The surface that this nanobody covers on the co-chaperonin GroES combines a long loop, bearing both charged and nonpolar side chains, with a largely hydrophobic patch on the neighbouring strands.

Target sequence: MNIRPLGDRVVVKMVETEETTKSGIVLPGSAKEKPQVAEVVAVGPGTVVDGKEVKMEVKVGDKVIISKYAGTEVKFDGQEYTILRQNDILAVVE

Starting nanobody: QVQLVESGGGLAKPGGSLRLSCVATGTIGFIYSMGWYRQAPGKDRELVAEIIGATNINYADSVKGRFTISRDDAKNAVYLQMSDLKSEDTAVYYCNIEIIYLGGNTYRLEDYWGQGTRVTVSS

Predicted complex (target, then binder):
């Protein structure tokens, strides 16, 4: 993979779901959206904002939950990627 | 599998307080959401409060300012502090959690429910 993110950017690819919930009880009244899970494929070097270092807290191979509509989709060599800022990553799934 | 154990329900007077607890046990993946729902006799189950991710908290309008949801990640637990109870709060309260399990190059989202704990507020 030849996308090198700059600054606090992270390149991810979306992770596909196998199955939905198995409870058999539908969640009435909730507007909760399904999580968007992605895999980190490249990590930028970090940056400085207002004189403060922004350290990267993710690494290649991490599975992460990201904000809906976050980032910029790019197609490279027939593959779909999303370029995000670290702030668009809500959690690492361990 | 995962089991949810609810506690803290019971009888309260109007204006009183109760604290509901729900603890998840078993093979716990990544907890994506935790919440409380309630079902009054003759009515559909409705959202009371939910935590999505670490910090996104939503309340039903009918309980805002009176109920507080919180979580304890070390215990895999979610709580509902109920204050200023009203007769309209009488219902069975159900705990719900959603858990992400990672597999290979995929993931799945599993949805678990408690058996319910009864709250009765009598005037």
């Amino acid at each position: 993979m030849n996308i090198r993110p700059l600054g606090d950017r992270v390149v991810v690819k979306m992770v596909e779901t196998e199955e939905t919930t198995k409870s058999g009880i539908v969640l009435p009244g909730s507007a909760k959206e399904k999580p968007q899970v992605a895999e980190v494929v490249a990590v930028g070097p970090g940056t400085v904002v207002d004189g403060k270092e922004v350290k990267m807290e993710v690494k290649v191979g991490d599975k992460v939950i990201i904000s809906k509509y976050a980032g910029t989709e790019v197609k490279f060599d027939g593959q779909e990627y999303t370029i995000l800022r670290q702030n668009d990553i809500l959690a690492v799934v361990e | 599998q995962v089991q949810l154990v609810e506690s803290g329900g019971g009888l309260a007077k109007p204006g009183g307080s109760l604290r509901l607890s729900c603890v998840a046990t078993g093979t716990i993946g990544f907890i994506y959401s935790m919440g409380w729902y309630r079902q009054a006799p003759g009515k559909d189950r409705e959202l009371v409060a939910e935590i999505i991710g670490a910090t996104n908290i939503n309340y039903a309008d009918s309980v805002k300012g009176r109920f507080t949801i919180s979580r304890d990640d070390a215990k895999n637990a979610v709580y509902l502090q109920m204050s200023d109870l009203k007769s309209e709060d009488t219902a069975v309260y159900y705990c719900n959690i959603e858990i992400i399990y990672l597999g290979g190059n995929t993931y799945r989202l599993e949805d678990y429910w408690g058996q319910g704990t009864r709250v009765t507020v009598s005037s």

All structures are predicted, and each outcome reflects a computed assessment of the interface rather than a measurement. Each variant is compared with its parent, the best design so far. Swaps are always in the binder, and numbering runs sequentially along each chain.

The first variant is I52T/Y107W. In CDR2, I52 rests against target K32, while Y107 in CDR3 pairs its backbone with target E16 and E18 and touches V15, T17 and V37. Carrying these swaps, the binder is predicted to attach more firmly, and both are kept. T52 still meets target K32. W107 retains the pairing and spreads onto target P35 and Q36, so its larger ring may fill this site better, although neither swap is tested alone.

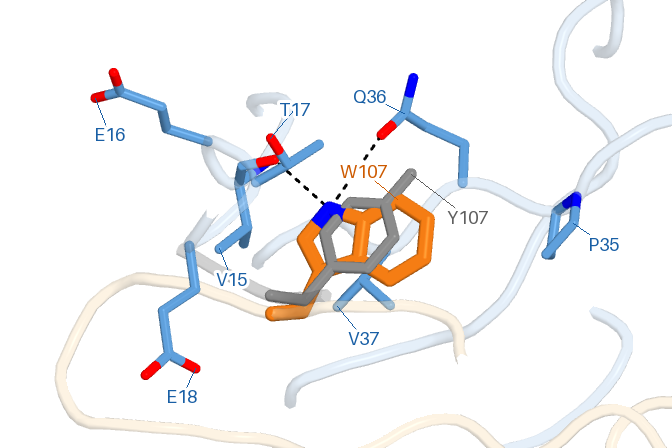
Y107W beside target V15–E18 and P35–V37, with the old side chain gray, the new one orange and target residues blue. In every panel, a dashed line is a polar contact in that particular model; the description keeps to bonds found in a majority of the models.

In Y32W/T106R, the CDR1 tyrosine starts out hydrogen-bonded to the target E33 backbone and touching P35 and I65; the CDR3 threonine lies along target E16–E18. The pair probably leaves the binder binding more tightly, according to the model, and joins the parent. W32 keeps the hydrogen bond and adds packing against target E33, K34 and L90, whereas R106 has the same neighbours as before. Broader coverage by the indole is a plausible explanation.

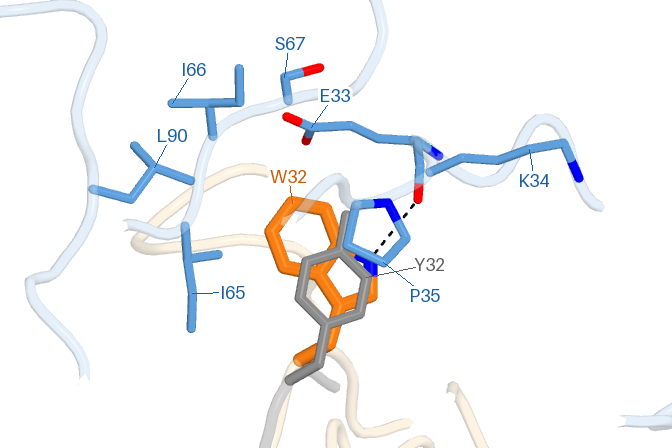
Y32W with target E33–P35, I65 and L90.

L102I/E110D alters CDR3, where L102 touches target V37, K63 and V93 and E110 has no stable partner. Here predicted binding is essentially unaffected, and the parent stays. I102 loses target K63 but keeps both valines, which may be the contacts that matter; D110 remains unengaged.

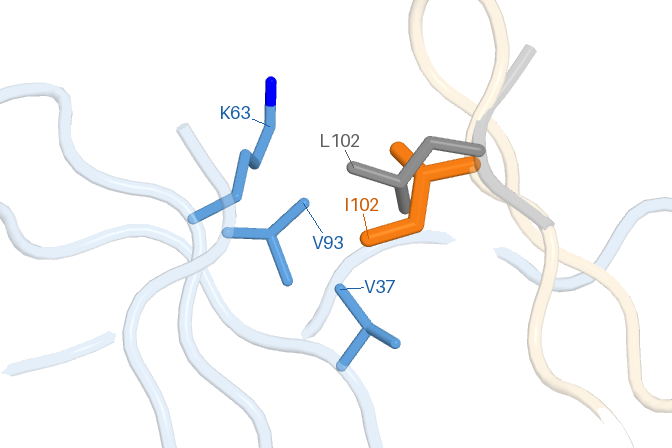
L102I with target V37, K63 and V93.

W32Y/I100L changes two residues that share target P35 and I65. With these swaps, affinity is expected to decrease sharply. Y32 gives up packing on target E33, K34 and L90, and L100 in CDR3 trades target P35 for V37. A smaller ring and altered branching may together loosen the fit.

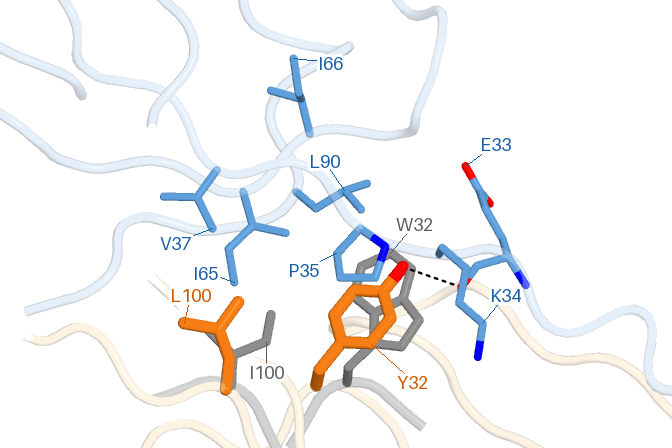
W32Y/I100L with target E33–P35, V37, I65 and L90.

A54Y/N105I/W107M replaces A54, which grazes target L90, N105, which grazes target V15 and E16, and the extensively packed W107. The computed verdict is strongly destabilizing for binding. Y54 finds no steady partner and I105 stays peripheral. M107 preserves backbone pairing but loses target Q36 and the hydrogen bond to V15, suggesting that a flexible nonpolar chain cannot stand in for the indole.

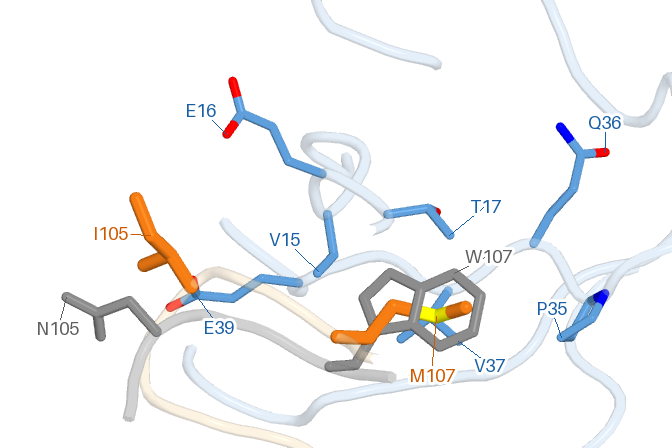
W107M/N105I with target V15–T17, P35–V37 and E39.

W32I/W107A exchanges both tryptophans, which meet target P35 and its surroundings. The variant's predicted affinity is far lower than the parent's. The model cannot place this binder reliably, so new contacts are unknown; loss of broad aromatic packing is a reasonable guess at the cause.

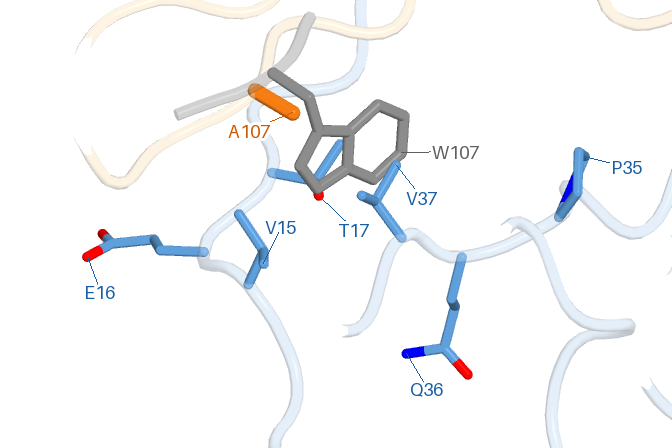
W107A with target V15–T17 and P35–V37.

In G53L/L102I/D111L, the original G53 only brushes target E33 and L90, L102 touches target V37, K63 and V93, and D111 skims target S23. Carrying all three swaps, the binder should attach more firmly in the model, and it becomes the parent. L53 in CDR2 settles on target L90, and L111 in CDR3 on the target loop's I25 and L27. Since L102I was earlier part of a neutral pair, these new hydrophobic contacts are the likelier contributors.

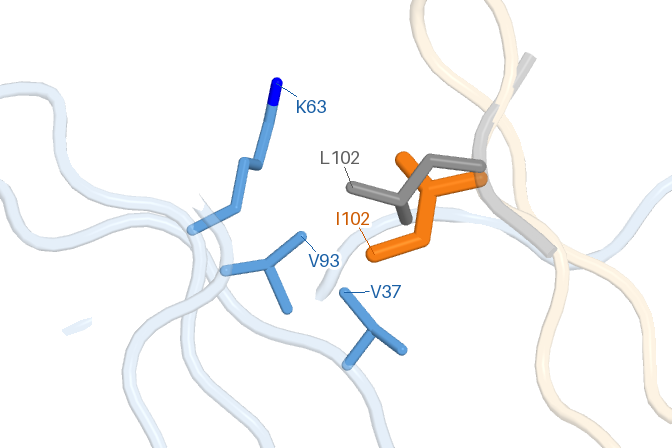
L102I beside target V37, K63 and V93.

R106T/W107Y restores two starting residues where R106 touches target E18 and W107 bridges the target's V15 and Q36 segments. This probably leaves the binder holding less tightly, by the prediction. T106 hydrogen-bonds to target E18, and Y107 keeps the backbone pairing but loses target Q36, consistent with a preference for the larger ring.

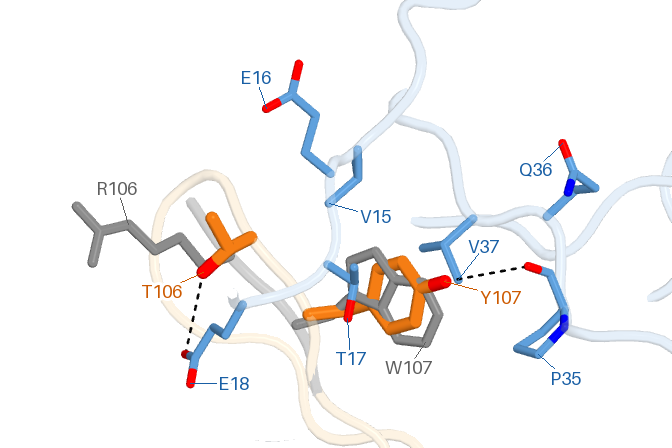
W107Y/R106T with target V15–E18 and P35–V37.

N56R/I102R replaces a CDR2 hydrogen bond partner of target E33 and the isoleucine on target V37 and V93. Modelled binding suffers greatly, and the binder shifts position. R56 forms a salt bridge with target E33, but R102 has no lasting contact. A charged side chain seems poorly suited to the two valines.

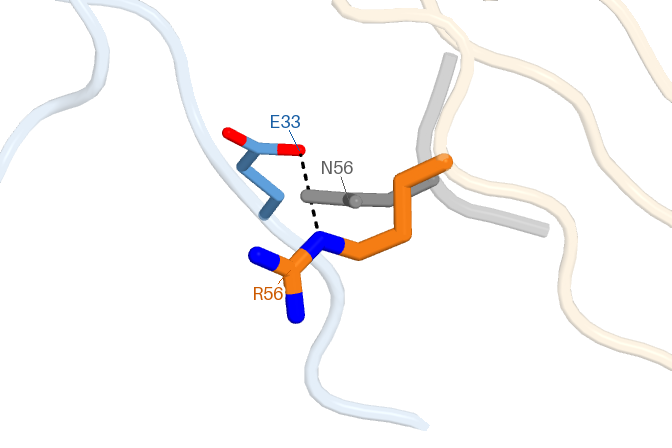
N56R with target E33.

F30R/A54S concerns F30 in CDR1, on target I65 and A91, and A54, now against target L90. Affinity is expected to stay about the same, so neither swap is kept. R30 retains target I65 and hydrogen-bonds to the V92 backbone, while S54 adds a hydrogen bond to target E33. These may offset the lost aromatic packing.

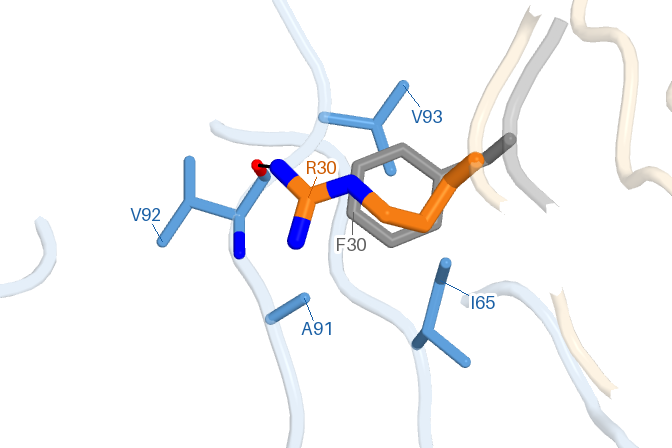
F30R with target I65 and A91–V93.

In L53G/N96K/L109P, the outgoing leucines cover target L90 and P35, respectively, and N96 lightly touches target L27. The predicted effect is strongly destabilizing. G53 scarcely reaches the target, and neither K96 nor P109 holds a contact. Two hydrophobic supports disappear, and proline might also distort CDR3 near its paired backbone.

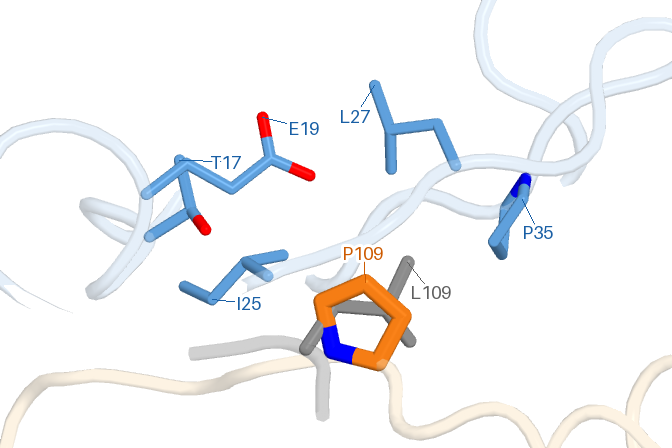
L109P with target T17, E19, I25, L27 and P35.

E50L/I100L affects E50 in CDR2, which hydrogen-bonds along target S30–K32 and forms a salt bridge with K32, and I100, on target P35 and I65. Computed affinity appears much lower than the parent's. L50 merely grazes the loop, whereas L100 keeps its partners and adds target V37. The lost polar network is the apparent cause, though I100L also featured in an earlier large decline.

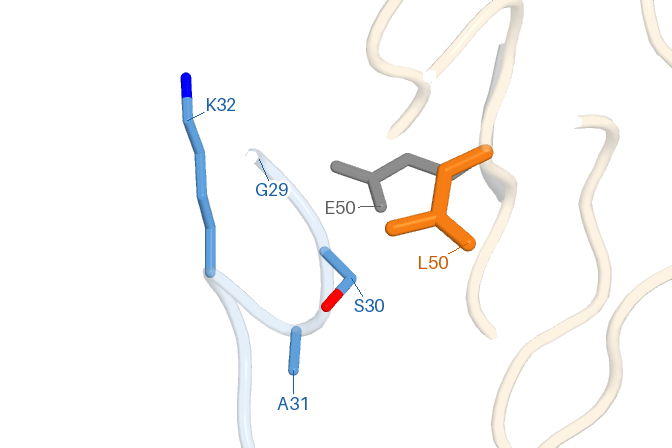
E50L with target G29–K32.

F30W/N56H/W107R changes the residues on target I65 and A91, on target E33, and between target V15 and Q36, respectively. So altered, the binder is predicted to attach far less firmly. W30 and H56 preserve their predecessors' contacts, but R107 loses the backbone pairing and packs only against target V37, making it the likeliest source of the drop.

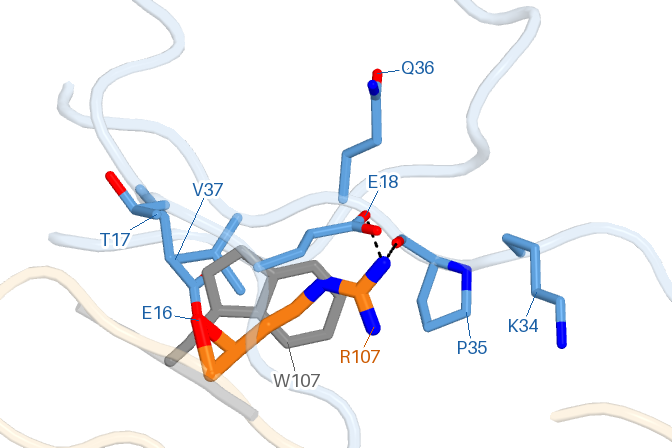
W107R with target E16–E18 and K34–V37.

F30D/N58P replaces the ring on target I65 and A91 and a CDR2 asparagine that brushes target A31 and K32. The prediction is that this leaves the binder less tightly bound. D30 keeps only target I65, and P58 has no steady contact. A carboxylate on a nonpolar patch could be costly, as could proline's backbone constraint.

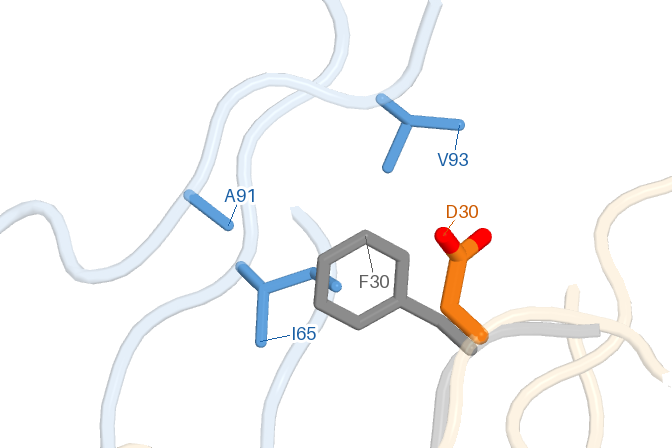
F30D with target I65, A91 and V93.

E98L/R106F/L111I lies within CDR3, where E98 forms a salt bridge with target K32, R106 touches target E18, and L111 covers target I25 and L27. Predicted binding suffers. L98 and I111 both meet target P28 instead, and F106 lies on target E16 and E18. The new packing apparently fails to repay the lost charge pair and leucine contacts.

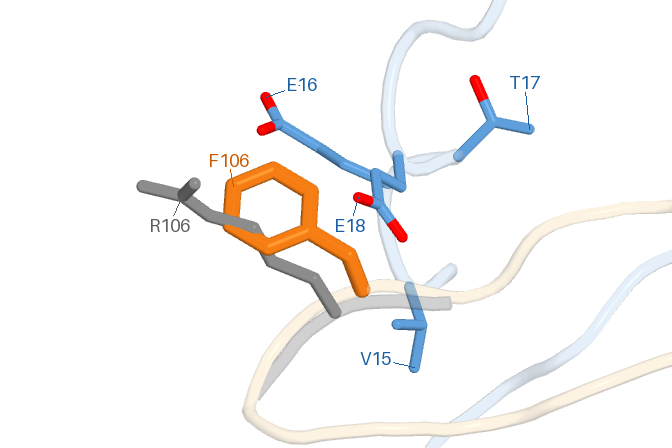
R106F with target V15–E18.

F30L/W32Y/L111E alters the two CDR1 rings around target I65 and the leucine on target I25 and L27. With these swaps, affinity is expected to decrease. L30 loses target A91, Y32 packs only on target P35 while keeping its hydrogen bond, and E111 is unengaged. Reduced hydrophobic coverage at any of these sites could be responsible.

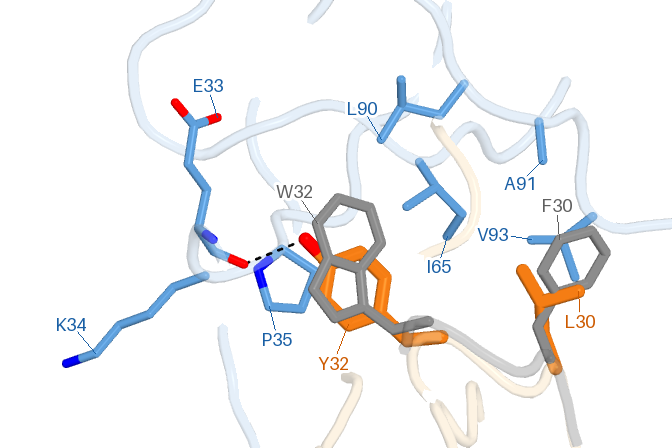
W32Y/F30L with target E33–P35, I65, L90, A91 and V93.

The best design overall carries Y32W/I52T/G53L/L102I/T106R/Y107W/D111L. Its interface is modelled with confidence, and its predicted binding is far better than that of the starting nanobody.

Final sequence: QVQLVESGGGLAKPGGSLRLSCVATGTIGFIWSMGWYRQAPGKDRELVAEITLATNINYADSVKGRFTISRDDAKNAVYLQMSDLKSEDTAVYYCNIEIIYIGGNRWRLELYWGQGTRVTVSS

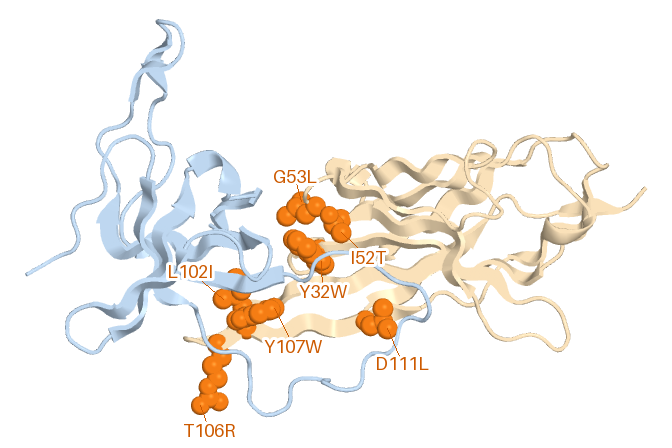
The final complex, with GroES pale blue, the binder pale orange and side chains that differ from the start as orange spheres.

Against this GroES surface, the predictions favor tryptophan at binder positions 32 and 107, both meeting target P35, with the backbone of 107 paired to target E16 and E18. They also favor aliphatic side chains facing the target's nonpolar residues: L53 on L90, I100 on P35 and I65, isoleucine or leucine at 102 on V37 and V93, L109 on P35, and L111 on I25 and L27. The loop's charges call for polar partners, with binder E50 and E98 around target K32 and a hydrogen bond from position 56 to target E33. Position 30 accepts phenylalanine or, alongside S54, arginine.

Because the swaps come in groups, these individual preferences are inferences. The predictions argue against shrinking either tryptophan, replacing the two glutamates with leucine, putting leucine at 100, placing charge at 102, 107 or 111 or aspartate at 30, and introducing proline at 58 or 109.